Antibody Fv variants against the flagellar protein FliT

Target, FliT from a Gammaproteobacteria bacterium: MDSIARQHQWQAILQMTEQLQQLSVDESWQAMNELGARRQAGLEDFFAVPVSLKEAEEVAAGIQQILQSDQRLINRGRAHQAEMSDAVKKISGTRQAIRAYTHIHTTPT

Starting Fv, with heavy chain (HC) and light chain (LC) each numbered sequentially: VH: EVKLVESGEGLVKPGGSLKLSCAASGFTFSKVIMSWVRQTPEKRLDWVAYIDQDGSDKYYADTVKGRFTISRDNARNTLYLQMSSLKSEDTAMYYCTRLFYNPVTPNMGVWGTGTTVTVSS VL: DIVMTQSQKFMSTSVGDRVSVTCKASQNVGYSVAWYQQKSGQSPKVVIYSADLRHSGVPDRFTGSGSGTDFTLTISNVQSEDLAEYFCHQFKTSLSTFGGGTKLEIK

All structures and binding effects described here are computed predictions rather than measurements.

1. What does HC F100->P do in CDR-H3? Prediction: the variant is a better predicted binder and becomes the template, the design on which further substitutions are made. Phenylalanine lies against target Q7 and Q11. Proline stays against Q11 and hydrogen-bonds to Q7 through its backbone, while HC Y101 and P103 reach target E58 and A61. Proline's restricted backbone may hold the loop in a shape that suits these helices.

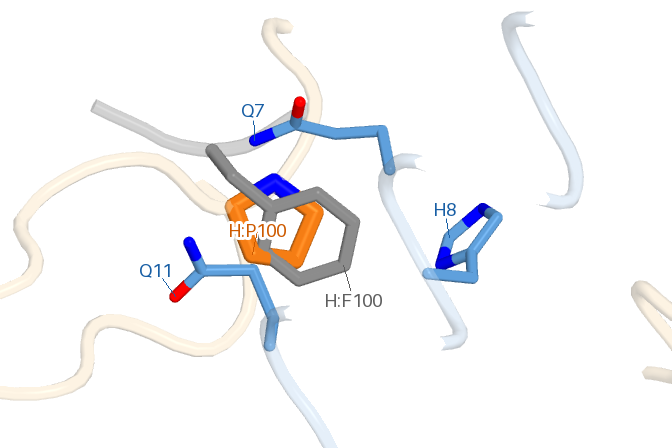
HC F100->P beside target Q7, H8 and Q11, with the old side chain gray, the new one orange and target residues blue. Throughout, dashed lines are the polar contacts of just the one model drawn; the text counts only contacts that most of the models share.

2. How do HC Y50->W and HC P103->R fare together? Prediction: the pair is disfavored by the calculation. Tryptophan touches target I4 as tyrosine does, and arginine trades proline's contact with target A61 for a salt bridge to target E57. An exposed ion pair may repay little of the cost of ordering a long side chain, but either substitution could be responsible.

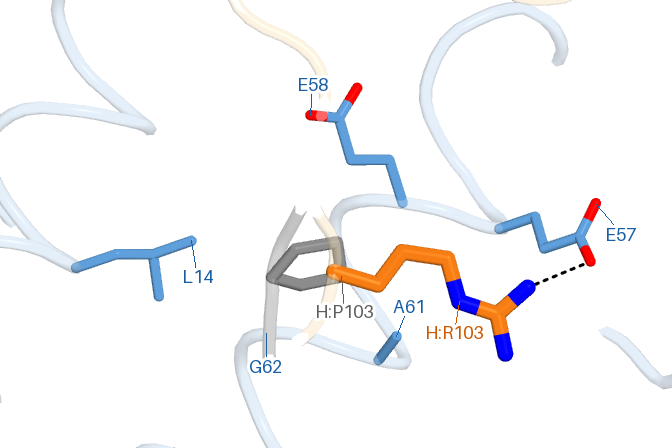
HC P103->R near target E57, E58 and A61.

3. What follows from LC Y31->F, which removes a hydroxyl in CDR-L1? Prediction: it is expected to reduce affinity. Either ring rests against target R38, although LC S94 loses its contact with target I4 elsewhere. The local contacts do not explain the result.

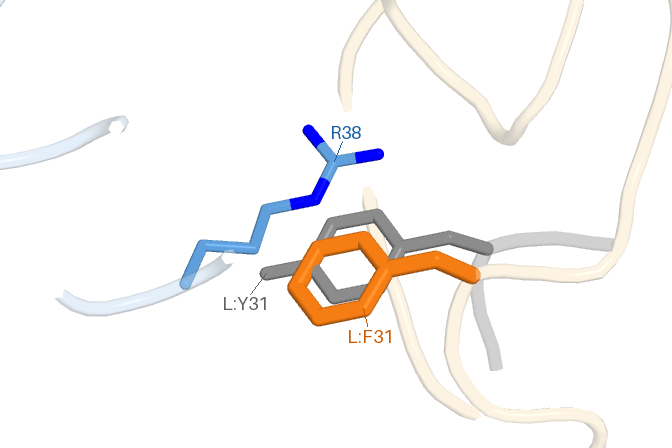
LC Y31->F beside target R38.

4. What about a threonine in each chain, HC Y50->T and LC S50->T? Prediction: this variant is a poorer predicted binder. HC T50 still touches target I4, and LC T50 keeps the backbone hydrogen bond to target R38. Hydrogen bonds appear elsewhere, but the HC P100 bond to target Q7 and the HC K31 salt bridge to target E57 vanish. One or both threonines may shift how the Fv sits.

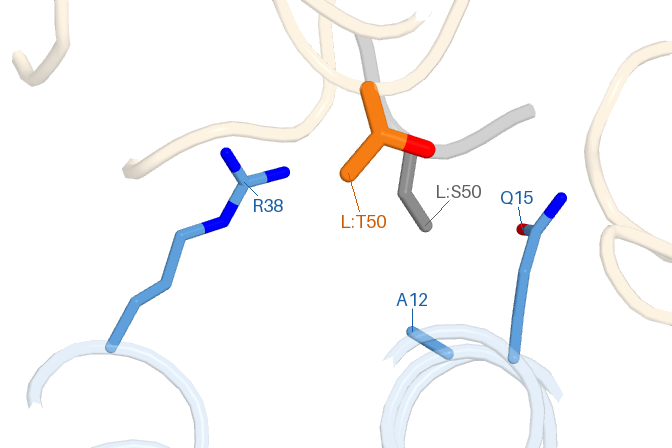
LC S50->T with target A12, Q15 and R38.

5. How does CDR-H3 respond to HC Y101->S with HC P103->S? Prediction: there is a large predicted gain, and both serines enter the template. Where tyrosine leans on target E58, HC S101 hydrogen-bonds to it. HC S103 gives up target A61 and only grazes E58. Between the serines, HC N102 now bonds to target Q11 through backbone and side chain, and farther off HC Y59 bonds to target S3. Small polar residues plausibly let the loop settle against this polar surface, though this variant cannot divide the credit.

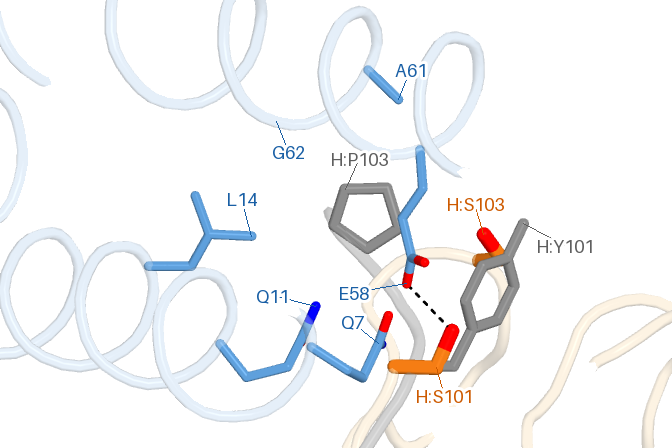
HC Y101->S and HC P103->S near target Q11, E58 and A61.

6. What comes of HC Q53->N and HC D54->E, which shorten one CDR-H2 side chain and lengthen the next? Prediction: the calculation strongly disfavors them. HC N53 loses glutamine's faint contact with target Q7 and E58. HC E54 still touches target K54 but lacks aspartate's salt bridge, and the HC Y59 bond to target S3 also goes. Keeping a charge may not be enough when its reach changes.

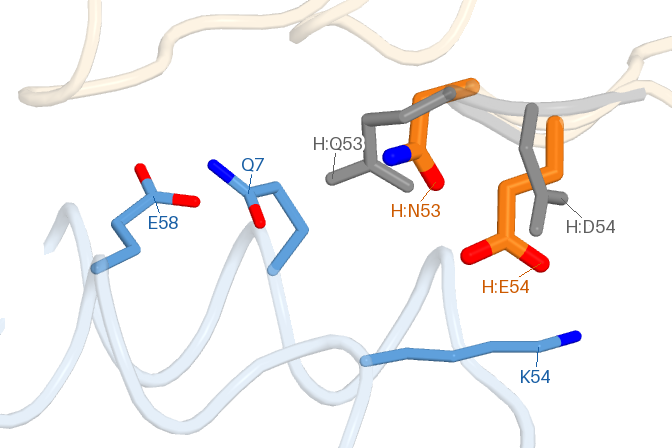
HC Q53->N and HC D54->E with target Q7, K54 and E58.

7. What happens with HC S101->I and HC S103->P? Prediction: affinity is expected to fall sharply. Isoleucine meets target E58 but has no hydroxyl to offer it, and proline lies against target L14. HC N102 loses its hydrogen bonds to target Q11, as does HC Y59 its bond to target S3. The nonpolar contacts seem a poor exchange for this polar network.

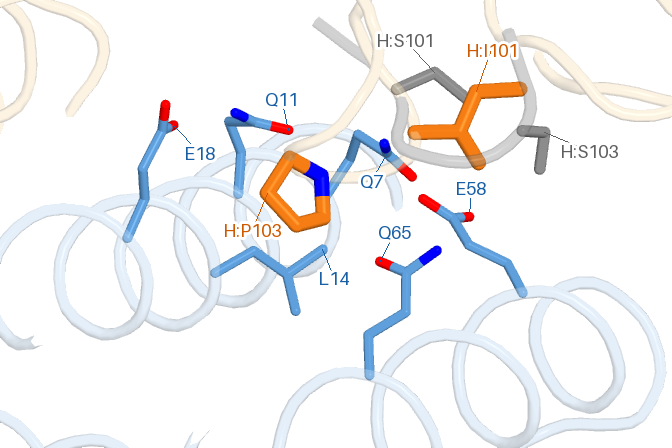
HC S101->I and HC S103->P near target Q11, L14 and E58.

8. How does HC P100->T compare with the template? Prediction: it brings a large predicted loss. Proline sits against target H8 and Q11 and makes a backbone hydrogen bond to target Q7. With threonine, the Fv cannot be placed reliably on the target, so no new contacts can be described. This fits the idea that the proline ring organizes CDR-H3.

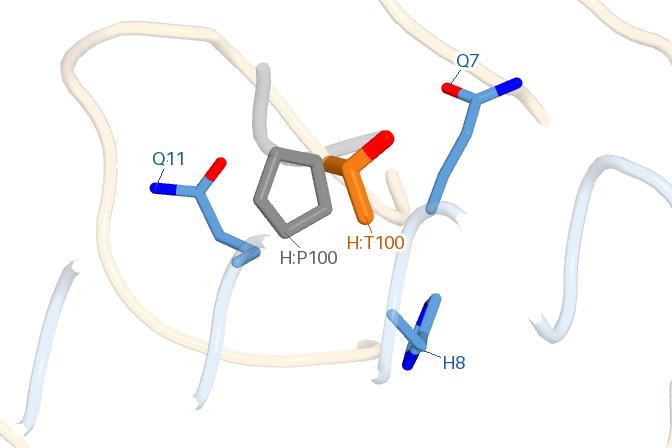
HC P100->T with target Q7, H8 and Q11.

9. What is the effect of HC Y59->F in CDR-H2? Prediction: computed binding is essentially unchanged, and the template keeps tyrosine. Phenylalanine retains the contact with target I4 but drops the one with target D2 and the hydrogen bond to target S3. Those interactions near the target's N-terminus appear to add little here.

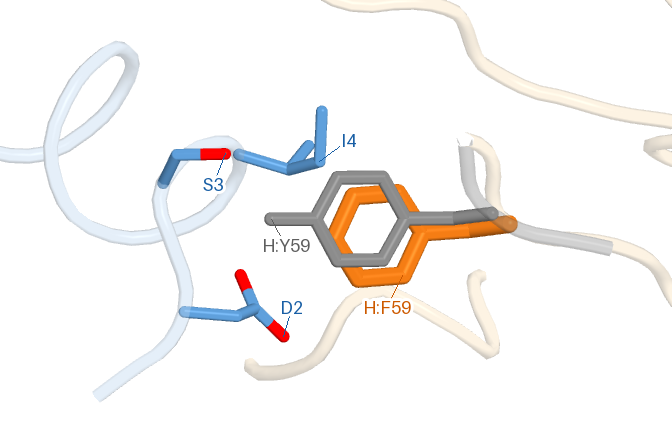
HC Y59->F beside target D2, S3 and I4.

10. What does an aromatic ring do in HC S101->F? Prediction: the variant is a poorer predicted binder. The ring spreads over target Q7, W10, E55, E58 and V59, and HC K31 and L99 gain contacts. However, serine's hydrogen bond to target E58 disappears, along with the backbone bond from HC N102 to target Q11. Broader contact apparently does not make up for well-placed polar bonds.

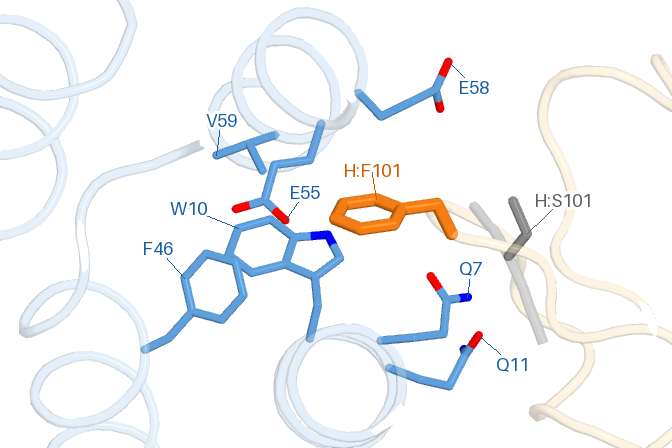
HC S101->F among target Q7, W10, E55, E58 and V59.

11. Where do HC D57->E and HC G109->E lead? Prediction: the pair is expected to enhance affinity, and both are carried into the template. In CDR-H2, HC E57 keeps the salt bridge to target K54 and adds a hydrogen bond to target S3, probably through its extra length. HC position 109 in CDR-H3 has no lasting target contact before or after. The new bond is a possible explanation, but an indirect effect of HC E109 cannot be excluded.

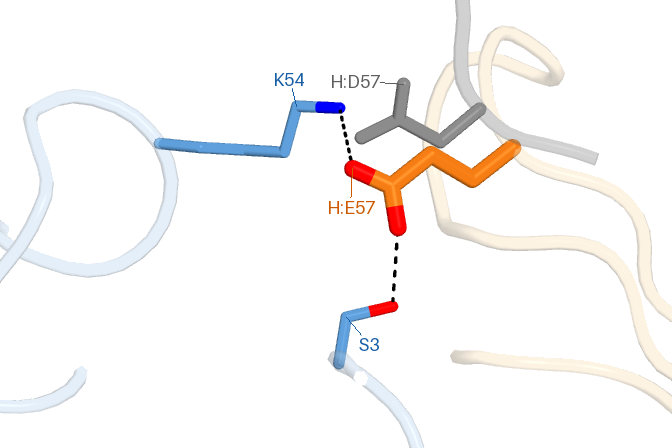
HC D57->E with target S3 and K54.

12. What does HC S101->I do alone in this template? Prediction: it is strongly disfavored by the calculation. Simple contact replaces the hydrogen bond to target E58. HC N102 loses bonds to target Q11 and the E58 backbone, and HC P100 parts from target H8. Isoleucine is thus costly even without proline at HC 103, perhaps because its branch close to the backbone crowds the loop.

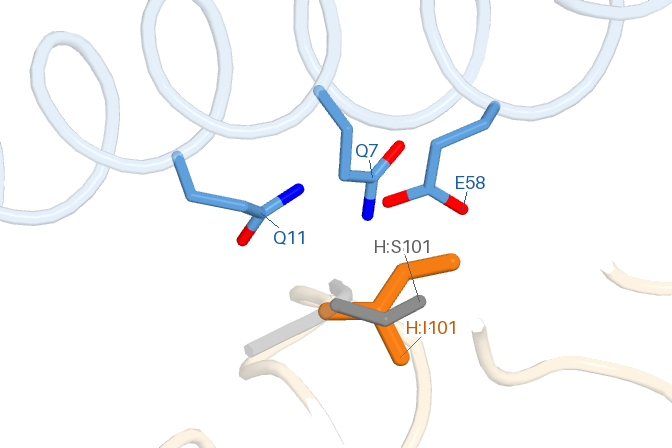
HC S101->I beside target Q7, Q11 and E58.

13. What about HC N102->G, one step along the loop? Prediction: the result is a far poorer predicted binder. Asparagine nestles among target Q11, L14 and E58 and hydrogen-bonds to both Q11 and E58, whereas glycine makes only a backbone bond to target Q7. Some contacts form elsewhere, but HC D54 and S56 release target K54. Asparagine may therefore help position the heavy chain beyond its own loop.

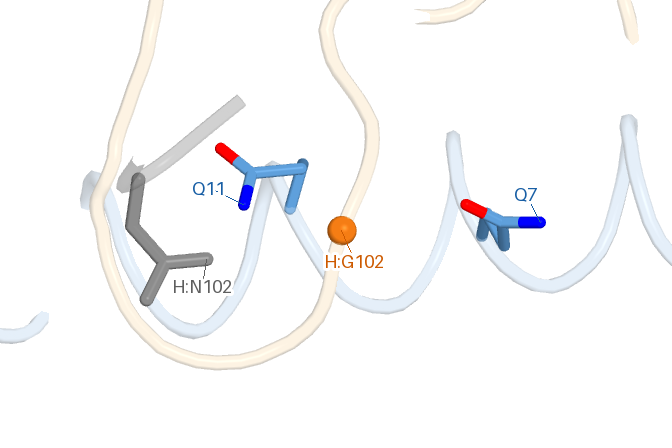
HC N102->G near target Q7 and Q11, with the old binder superimposed on the new pose.

14. How does HC S101->F fare alongside LC Y31->T? Prediction: the combination gives a predicted loss. Phenylalanine touches target Q7 and E58 without serine's hydrogen bond, and HC N102 gains a bond to target W10 but loses its backbone bond to Q11. LC T31 still meets target R38, though LC S50 loses a hydrogen bond to it. The CDR-H3 disturbance resembles variant 10, and threonine's share is unresolved.

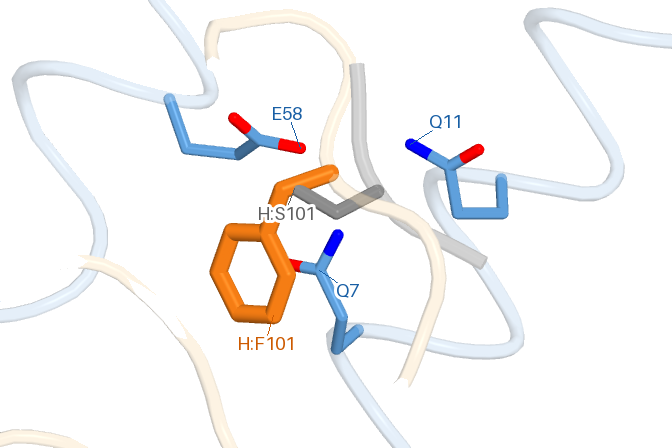
HC S101->F with target Q7, Q11 and E58.

15. What results from LC D52->S with LC F91->S? Prediction: they are expected to reduce affinity greatly. In the template, LC D52 forms a salt bridge with target R38 and the LC F91 ring lies against target H8. Serine supplies neither a charge nor a ring. The variant yields no dependable bound structure, so its contacts are unknown and the two effects cannot be separated.

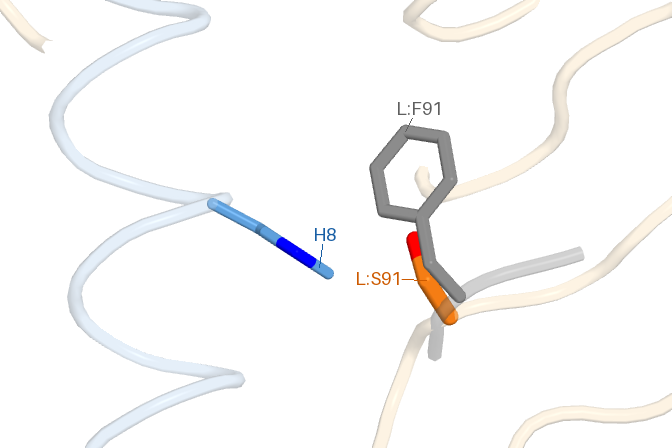
LC F91->S beside target H8.

The best design overall is variant 11, a far better predicted binder than the starting Fv, with a confidently modelled interface. It carries HC D57->E, F100->P, Y101->S, P103->S and G109->E, with the LC unchanged.

Final sequence: VH: EVKLVESGEGLVKPGGSLKLSCAASGFTFSKVIMSWVRQTPEKRLDWVAYIDQDGSEKYYADTVKGRFTISRDNARNTLYLQMSSLKSEDTAMYYCTRLPSNSVTPNMEVWGTGTTVTVSS VL: DIVMTQSQKFMSTSVGDRVSVTCKASQNVGYSVAWYQQKSGQSPKVVIYSADLRHSGVPDRFTGSGSGTDFTLTISNVQSEDLAEYFCHQFKTSLSTFGGGTKLEIK

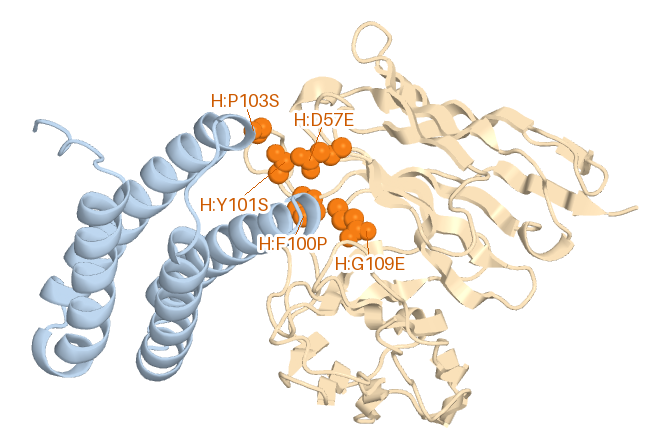
The whole final complex, with FliT pale blue, the Fv pale orange and side chains that differ from the start as orange spheres.

Against FliT, the predictions favor a compact, largely polar CDR-H3 facing target Q7, Q11 and E58. That means proline at HC 100, probably for loop shape, serine at HC 101 to hydrogen-bond with target E58, and asparagine at HC 102 to link target Q11 and E58. Serine at HC 103 and glutamate at HC 109 belong to favored pairs, but neither is tested alone.

Around that center, the favored design meets the target's basic residues with acids. HC D52, D54 and E57, helped by HC S56, surround target K54, while LC D52 pairs with target R38, flanked by LC Y31 and S50. Aromatic rings cover target I4 (HC Y50 and Y59) and target H8 (LC Y49 and F91), and the HC Y59 hydroxyl appears dispensable.

The calculations disfavor isoleucine or phenylalanine at HC 101, threonine at HC 100, glycine at HC 102 and phenylalanine at LC 31. Paired substitutions also suggest caution in resizing HC Y50, Q53 or D54, or in trimming LC D52 and F91 to serine. In CDR-H3 especially, well-placed hydrogen bonds are predicted to serve better than added hydrophobic bulk.